Biochemist: The target is a nonstructural protein from a Microviridae species, one of the small single-stranded DNA phages. The sequence here may be only one domain of it. The binder is a 77-residue helical minibinder.

Target: MGVHAPSSSIKGHNMTNQMYSIYDEIIQTYNLPFTAINDADAMRMFYNASLNEDTTLHKSPTDFTLYYVAEYNSDTGSYNNITPPKQIIKLTSLNQQNQINE

Starting binder: MTPQEIIDKFAPTSPSLRAMLARGITQATGEPDARKRRRLVDHHAEQLAQASGADNEVIRELKRDLGELADRVQRAA

Predicted structure:
Amino acid sequence: MGVHAPSSSIKGHNMTNQMYSIYDEIIQTYNLPFTAINDADAMRMFYNASLNEDTTLHKSPTDFTLYYVAEYNSDTGSYNNITPPKQIIKLTSLNQQNQINE
Amino acid sequence: MTPQEIIDKFAPTSPSLRAMLARGITQATGEPDARKRRRLVDHHAEQLAQASGADNEVIRELKRDLGELADRVQRAA
Repeated sequence: MGVHAPSSSIKGHNMTNQMYSIYDEIIQTYNLPFTAINDADAMRMFYNASLNEDTTLHKSPTDFTLYYVAEYNSDTGSYNNITPPKQIIKLTSLNQQNQINE
Repeated sequence: MTPQEIIDKFAPTSPSLRAMLARGITQATGEPDARKRRRLVDHHAEQLAQASGADNEVIRELKRDLGELADRVQRAA
């Protein structure tokens, strides 16, 4: 009976364990966190959020930066803070990347 | 509008949304700097909308009502 599980395990126990937040520099406040598979997925979500013309992300992009803030551990049911939060990308840098690719 | 009237209007049923908006009201009305105060108003309206699924018209109403309250509180301070 072959009950051997795959020997390599991914840090974390599902593909959306990583938690990110958008930091507003003007009020020095993090938005409600969201989960993503990895940094690239979080950056895509950040960019897509900025396309909503009715948001401060769209109107004031210079004020916002994406951070990696926590990891959820499904073995323990707890969140492990990333201390200090890891800066991923400023929104203006992300916009410049996407303008070059278009 | 008063703080309670704003909470009742925009978060009428959910205890978690009511608490979230109450915190936002406290932060916005307690901010003496007009630029930061406006951003706090916009921030909390947008965060409530994200959490509740409110449409943009409701968000704009919250920005107006909360902004007017916060400005009034700071003028009286």

What does the site on the target look like?

Structural biologist: It is mixed. The target offers acidic residues (D24, D54, D63), greasy ones in loops (I26, I27, L32), and polar ones such as N31, N52, T55, T56 and S60, with one lysine, K59, nearby. The binder faces it mainly with helices 3 and 4. Everything we discuss, structures and outcomes alike, is computed by modelling the complex and judging its interface; nothing has been measured, so real binding is unknown.

Biochemist: The first trial is G67A, on binder helix 4. What does the extra methyl do?

Structural biologist: Predicted affinity is essentially unchanged, so the starting design stays the current lead. Neither G67 nor A67 has a steady contact with the target, which probably explains the indifference.

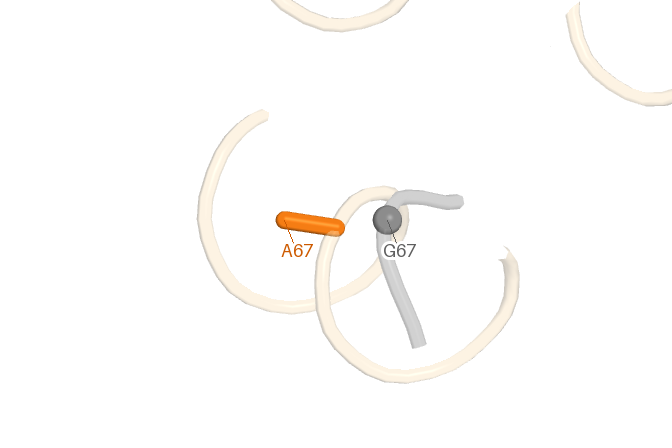
Close-up of G67A, with the old side chain in gray and the new one in orange; no target residue is close enough to be drawn. In every panel, a dashed line is a polar contact in that particular model; the text counts only contacts that most of the models share.

Biochemist: Next is R35Y, at the start of binder helix 3. A charged chain becomes an aromatic one.

Structural biologist: Again there is no real change in predicted affinity, and the lead stands. R35 only grazes the target's I26, while Y35 rests against it more firmly. Perhaps that added nonpolar contact is offset by the loss of a positive charge near an acidic site.

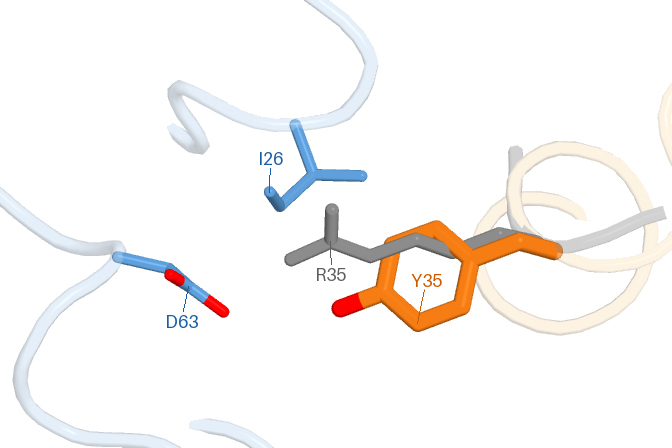
Close-up of R35Y, with the target's I26 and D63.

Biochemist: Now E46L, in the middle of helix 3. How does leucine fare where glutamate was?

Structural biologist: It is predicted to bind far more weakly, and the edit is dropped. E46 touches the target's T55 and T56 and hydrogen-bonds to T56 twice over, to its side chain and to its backbone. With L46 the model gives no trustworthy placement, so no new contacts can be read. A likely reason is that leucine cannot form hydrogen bonds through its side chain.

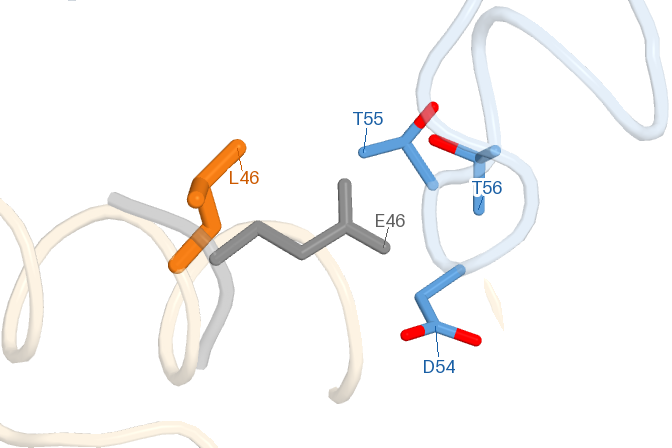
Close-up of E46L, with the target's D54, T55 and T56.

Biochemist: The following trial pairs P3A, on helix 1, with M20F, on helix 2.

Structural biologist: Predicted affinity rises plainly, and the pair becomes the current lead. Position 3 has no steady target contact before or after. M20 only brushes the target's L32, whereas F20 sits against it. The larger aromatic ring plausibly helps cover that leucine, but the two edits came together, so the credit can't be assigned.

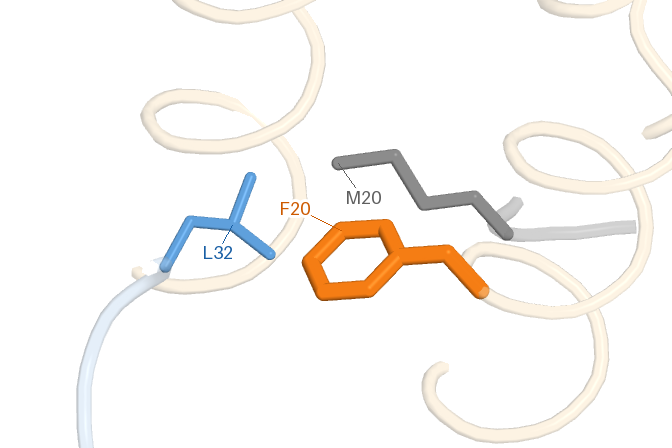
Close-up of M20F, with the target's L32.

Biochemist: T13D plus A49V comes next, one in a loop and one on helix 3.

Structural biologist: The prediction hardly moves, so the lead is kept without them. None of the four side chains, old or new, makes a steady contact with the target, which fits the flat result.

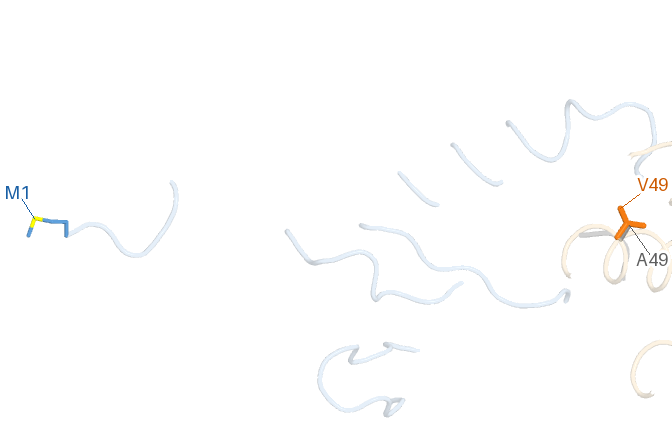
Close-up of A49V, with the target's M1.

Biochemist: What about K36L on helix 3? The target has two isoleucines close by.

Structural biologist: This edit is predicted to bind more weakly, so K36 stays. The lysine already lies along I27, and L36 reaches both I26 and I27. Yet neighbouring R39 loses its packing on D24 and its hydrogen bond to S60. Those lost polar contacts may outweigh the greasy gain.

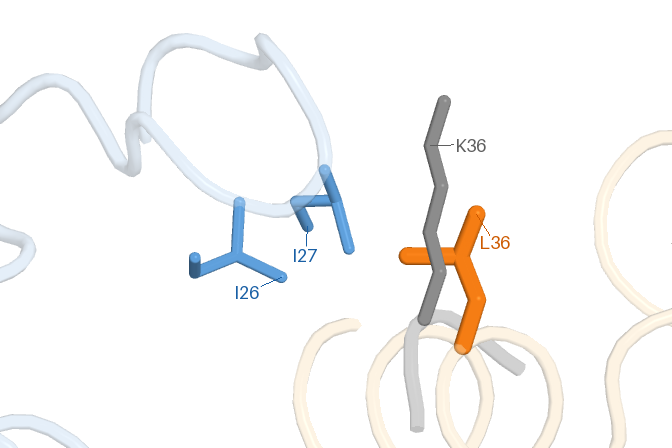
Close-up of K36L, with the target's I26 and I27.

Biochemist: Back to position 46, with E46N. Asparagine is at least polar.

Structural biologist: Predicted affinity falls steeply all the same, and E46 is retained. The glutamate holds T56 by hydrogen bonds to side chain and backbone while touching T55. N46 gets no reliable pose. Asparagine can hydrogen-bond, but it is shorter and uncharged, so polarity alone may not be enough here.

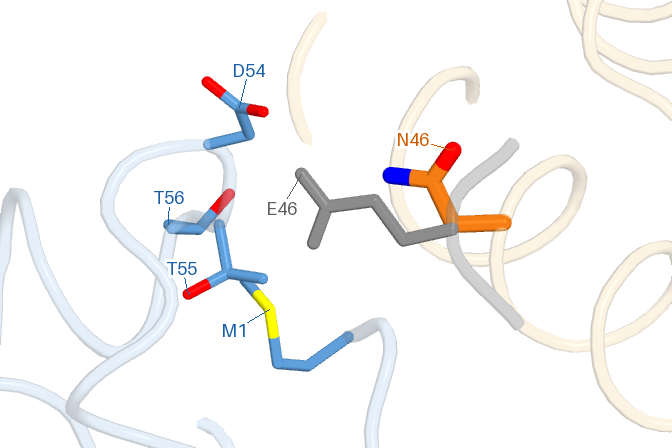
Close-up of E46N, with the target's M1, D54, T55 and T56.

Biochemist: Then R39A plus L40F, neighbours on helix 3.

Structural biologist: The pair is predicted to bind more weakly and is set aside. R39 forms salt bridges with the target's D24 and D63, hydrogen-bonds to S60 and packs on several residues around them; A39 keeps only I26. At position 40, leucine and phenylalanine both pack on I27. Losing the positive charge between two acids is the likelier cause, though the trial doesn't separate the edits.

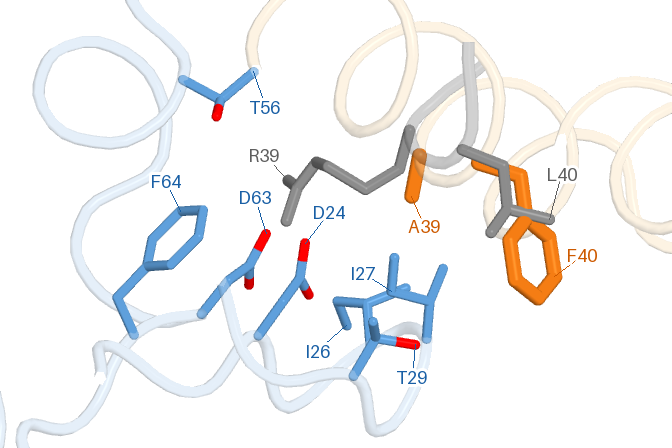
Close-up of R39A and L40F, with the target's D24, I26, I27, T29, T56, D63 and F64.

Biochemist: Now a triple: R35Y, K36L and A77Q, the last in the loop at the binder's C-terminal end. The first two have been tried singly.

Structural biologist: Together they raise predicted affinity, and all three join the current lead. Y35 grazes I26 and D63 much as R35 does, L36 trades I27 for I26, and position 77 has no steady target contact. Elsewhere, N56 gains a hydrogen bond to N52, while R39 keeps its salt bridges but loses its bond to S60 and its packing on D24 and I27.

Biochemist: So K36L loses alone and wins in company?

Structural biologist: Yes, so its value seems to depend on its surroundings. R39 loses contacts in both cases, so the contacts don't settle why the results differ, or which partner matters.

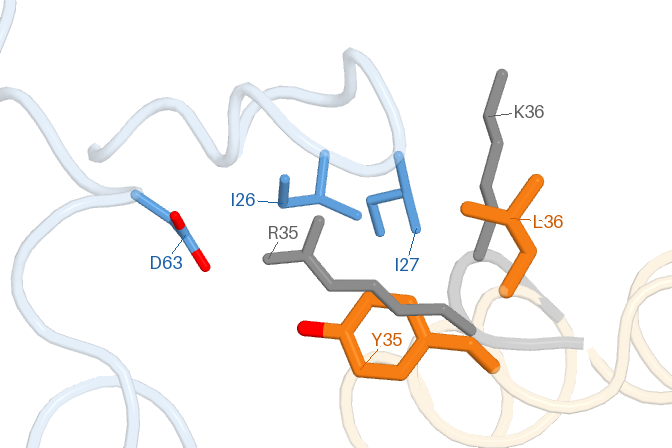
Close-up of R35Y and K36L, with the target's I26, I27 and D63.

Biochemist: Another triple, all on helix 3: D42S, E46F and Q47M.

Structural biologist: It is predicted to bind far more weakly, and the lead is untouched. Before the change, D42 packs on T56, E46 makes its hydrogen bonds to T56, and Q47 covers N31 and L32 while bonding to the backbone of L32. Afterwards none of the three has a dependable pose. Phenylalanine and methionine can't replace those side-chain hydrogen bonds, a probable part of the loss, but no single edit can be blamed.

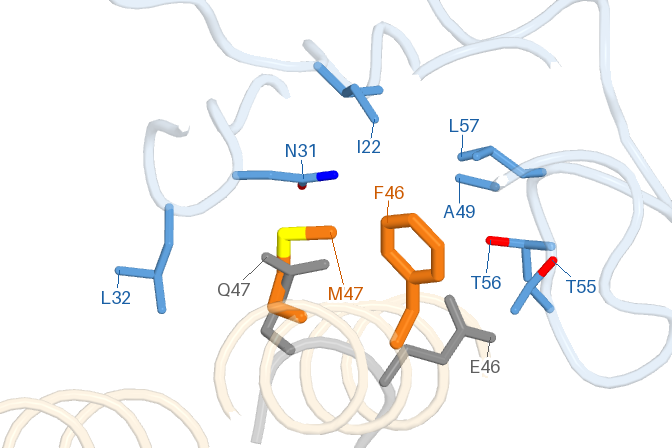
Close-up of E46F and Q47M, with the target's I22, N31, L32, A49, T55, T56 and L57.

Biochemist: T13D returns, this time with D33P and A54G. All three positions are in binder loops.

Structural biologist: Predicted affinity drops sharply, and the trio is rejected. None of these positions steadily touches the target in either version, so direct contacts explain nothing. Proline stiffens a backbone and glycine loosens it, so the binder's own fold may suffer, but that is a guess. T13D was harmless beside A49V, which makes it a less obvious suspect.

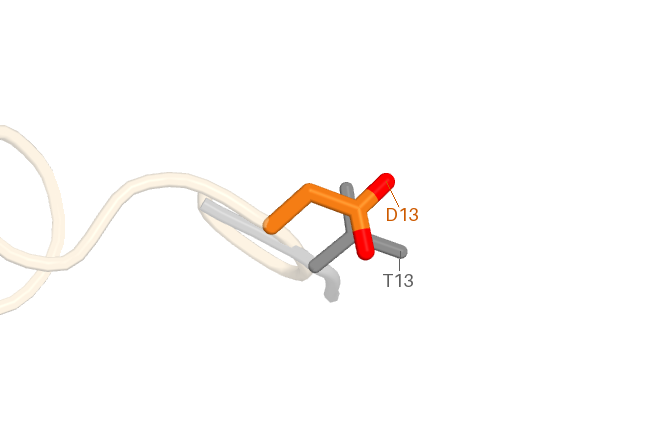
Close-up of T13D; no target residue is close enough to be drawn.

Biochemist: R39Y, then, by itself. Could tyrosine serve between those two aspartates?

Structural biologist: It is predicted to bind much more weakly, and R39 remains. The arginine has salt bridges to D24 and D63 and packs on I26. Y39 has no confident placement, so its contacts can't be described. Tyrosine carries no positive charge to pair with the acids, which is the simplest explanation.

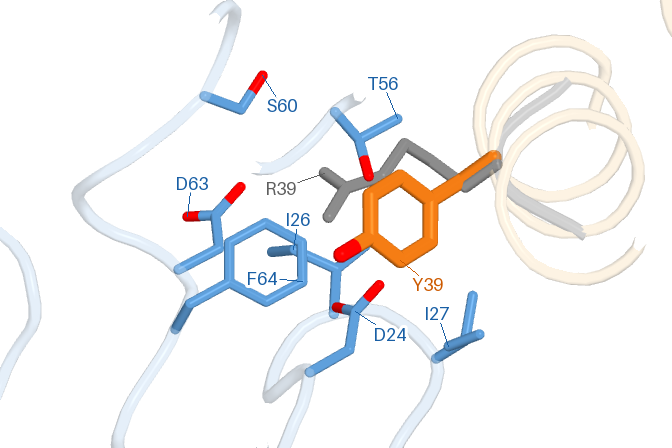
Close-up of R39Y, with the variant laid onto the earlier design's pose, showing the target's D24, I26, I27, T56, S60, D63 and F64.

Biochemist: On to helix 4 with I59M, one nonpolar side chain for another.

Structural biologist: Predicted affinity improves, and I59M is carried forward in the new lead. I59 makes only glancing contact with the target's N52 and D54, while M59 packs on D54. Methionine's longer, more flexible chain may simply reach better. As a single edit, this one earns its credit cleanly.

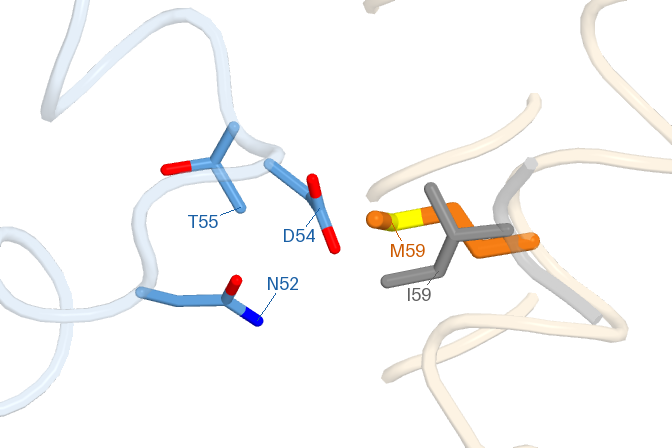
Close-up of I59M, with the target's N52, D54 and T55.

Biochemist: The reverse change, M59I, is tried with S14D, a loop edit.

Structural biologist: The prediction worsens, and M59 is kept. With isoleucine back, the packing on D54 shrinks to a light touch. S14 and D14 both lack steady target contacts. This agrees with the previous trial on methionine's advantage, though S14D could contribute.

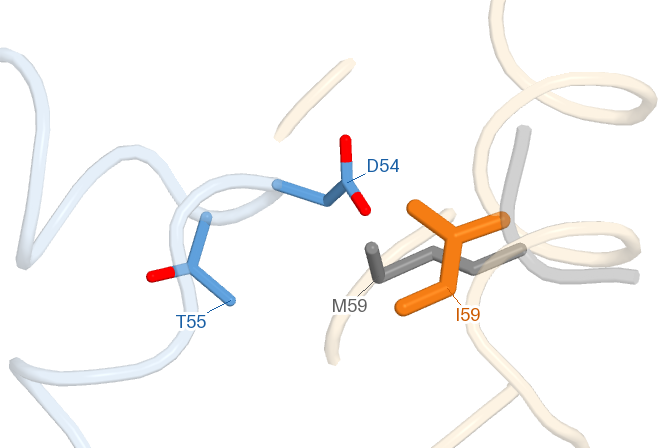
Close-up of M59I, with the target's D54 and T55.

Biochemist: Q47W next, on helix 3. It puts a large aromatic ring beside N31 and L32.

Structural biologist: The tryptophan version is predicted to bind more weakly, so Q47 stays. W47 still packs on both target residues, but the hydrogen bond to the backbone of L32 is gone. F20 also loses its contact with L32, though Q50 gains one. The bulky ring may crowd out F20 while lacking glutamine's polar link.

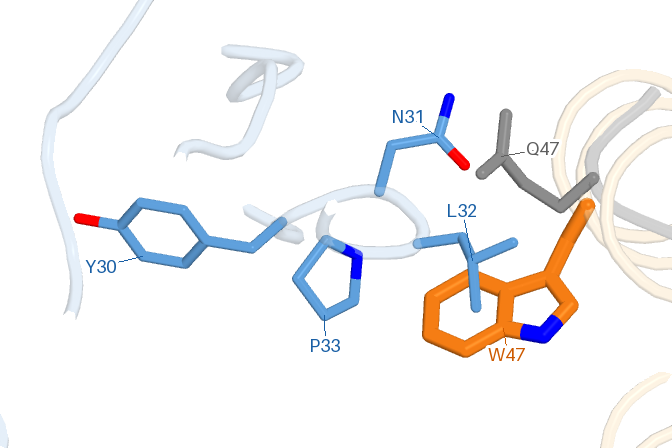
Close-up of Q47W, with the target's Y30, N31, L32 and P33.

Biochemist: R39Y is tried again, now in the lead that carries M59.

Structural biologist: Once more predicted affinity falls by a wide margin, and the edit is refused. This time the pose is readable, and Y39 looks busy: it hydrogen-bonds to D24 and D63 and packs on D24, I26 and I27. Even so, the salt bridges are gone, F20 loses L32, and H43 loses T29 and its hydrogen bond to N31. Hydrogen bonds from a neutral side chain seem a poor substitute for arginine's charge.

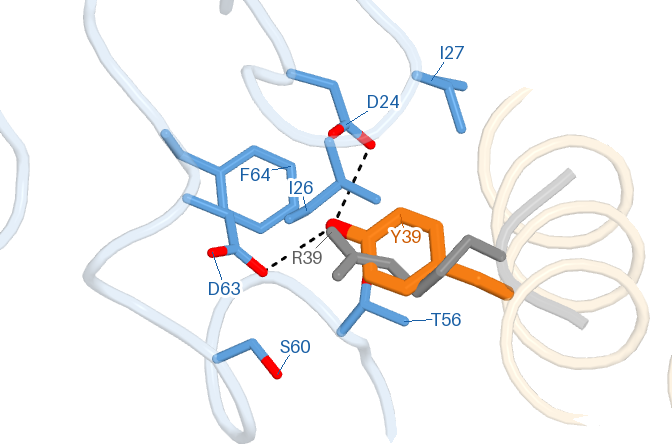
Close-up of R39Y, with the target's D24, I26, I27, T56, S60, D63 and F64.

Biochemist: E46Y plus M59L tests position 46 with an aromatic that also has a hydroxyl.

Structural biologist: The pair is predicted to bind far more weakly, and neither edit is adopted. Y46 packs on T55 and L57 but loses both hydrogen bonds to T56. L59 still packs on D54, Q47 gains a hydrogen bond to N31, and R60 adds packing on D54. Those gains don't rescue it. The lost bonds at 46 are the likelier culprit, given the earlier failures there, but leucine at 59 isn't tested alone.

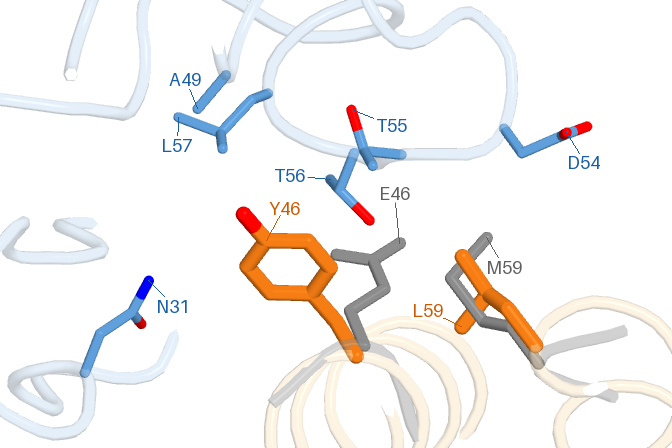
Close-up of E46Y and M59L, with the target's N31, A49, D54, T55, T56 and L57.

Biochemist: F20M plus R39T: one on helix 2, one on helix 3.

Structural biologist: A large predicted loss follows, and the lead holds. M20 still packs on L32. T39 touches I26 and I27 but has no salt bridge to D24 or D63. Threonine is short and neutral, so the missing charge is the probable main cause, without proof that F20M is innocent.

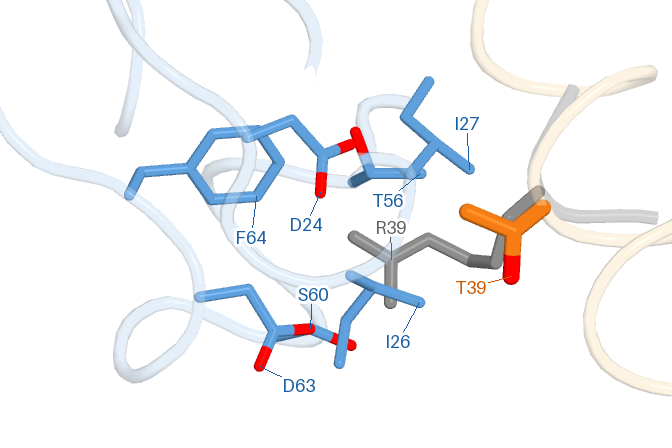
Close-up of R39T, with the target's D24, I26, I27, T56, S60, D63 and F64.

Biochemist: And L40M, Q47R and R60Q together, spanning helices 3 and 4?

Structural biologist: That trio is also predicted to bind far more weakly, and it is discarded. In the lead, L40 packs on I27, Q47 bonds to the backbone of L32, and R60 forms a salt bridge with D54. None of the replacements has a reliable pose. R60Q removes a positive charge facing an acid, which may hurt, but the shares can't be separated.

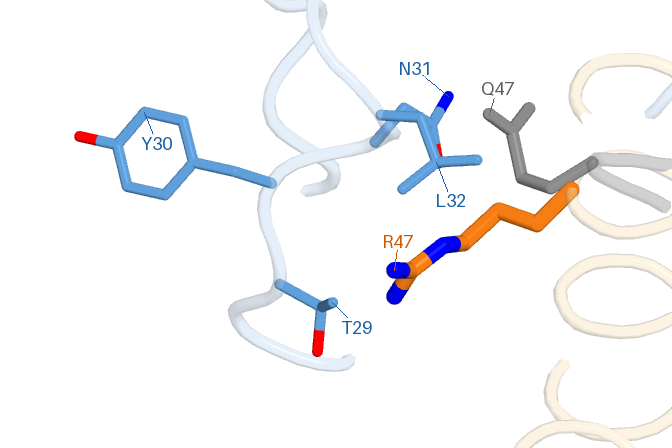
Close-up of Q47R, with the target's T29, Y30, N31 and L32.

Biochemist: Which design finishes as the overall best?

Structural biologist: The lead set by I59M. It carries P3A, M20F, R35Y, K36L, A77Q and I59M, and its predicted affinity is far higher than the starting design's.

Final binder: MTAQEIIDKFAPTSPSLRAFLARGITQATGEPDAYLRRRLVDHHAEQLAQASGADNEVMRELKRDLGELADRVQRAQ

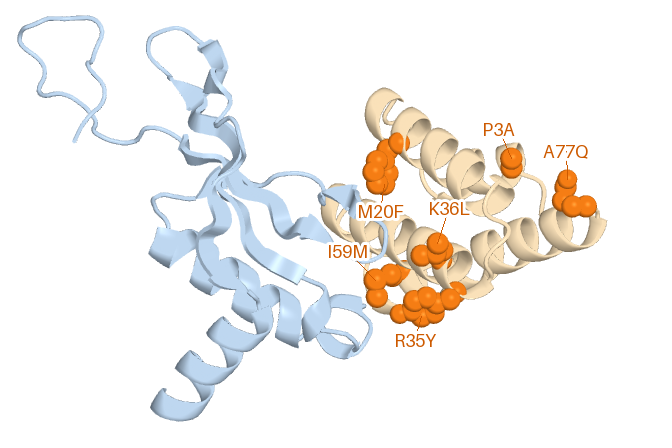
The whole final complex, with the target in pale blue, the binder in pale orange, and the side chains that differ from the start as orange spheres.

Biochemist: So what does this target want from a binder?

Structural biologist: The predictions favor a polar, charged core with greasy contacts around it. Position 39 wants arginine, set between the target's D24 and D63: tyrosine fails there twice on its own, and alanine and threonine lose in combinations. Position 46 wants glutamate, bonded to T56: leucine and asparagine fail alone, and phenylalanine and tyrosine fail in company. At 47, glutamine's bond to the backbone of L32 looks worth more than tryptophan's bulk.

Biochemist: And around that core?

Structural biologist: Nonpolar chains that fit. Methionine at 59 is favored over isoleucine against D54. Phenylalanine at 20 suits L32, though it arrived with P3A. Leucine at 36 helps only alongside R35Y and A77Q, so it shouldn't be treated as good by itself. L40 on I27, H43 by N31, N56 by N52 and D54, and R60 paired with D54 look sensible to keep, but none has been tested cleanly.

Biochemist: What should a designer avoid?

Structural biologist: Trading the charge at 39 or the hydrogen bonds at 46 for more surface contact. Be wary, too, of proline or glycine in the loops: the one trial with both is a heavy predicted loss, even without a target contact to blame.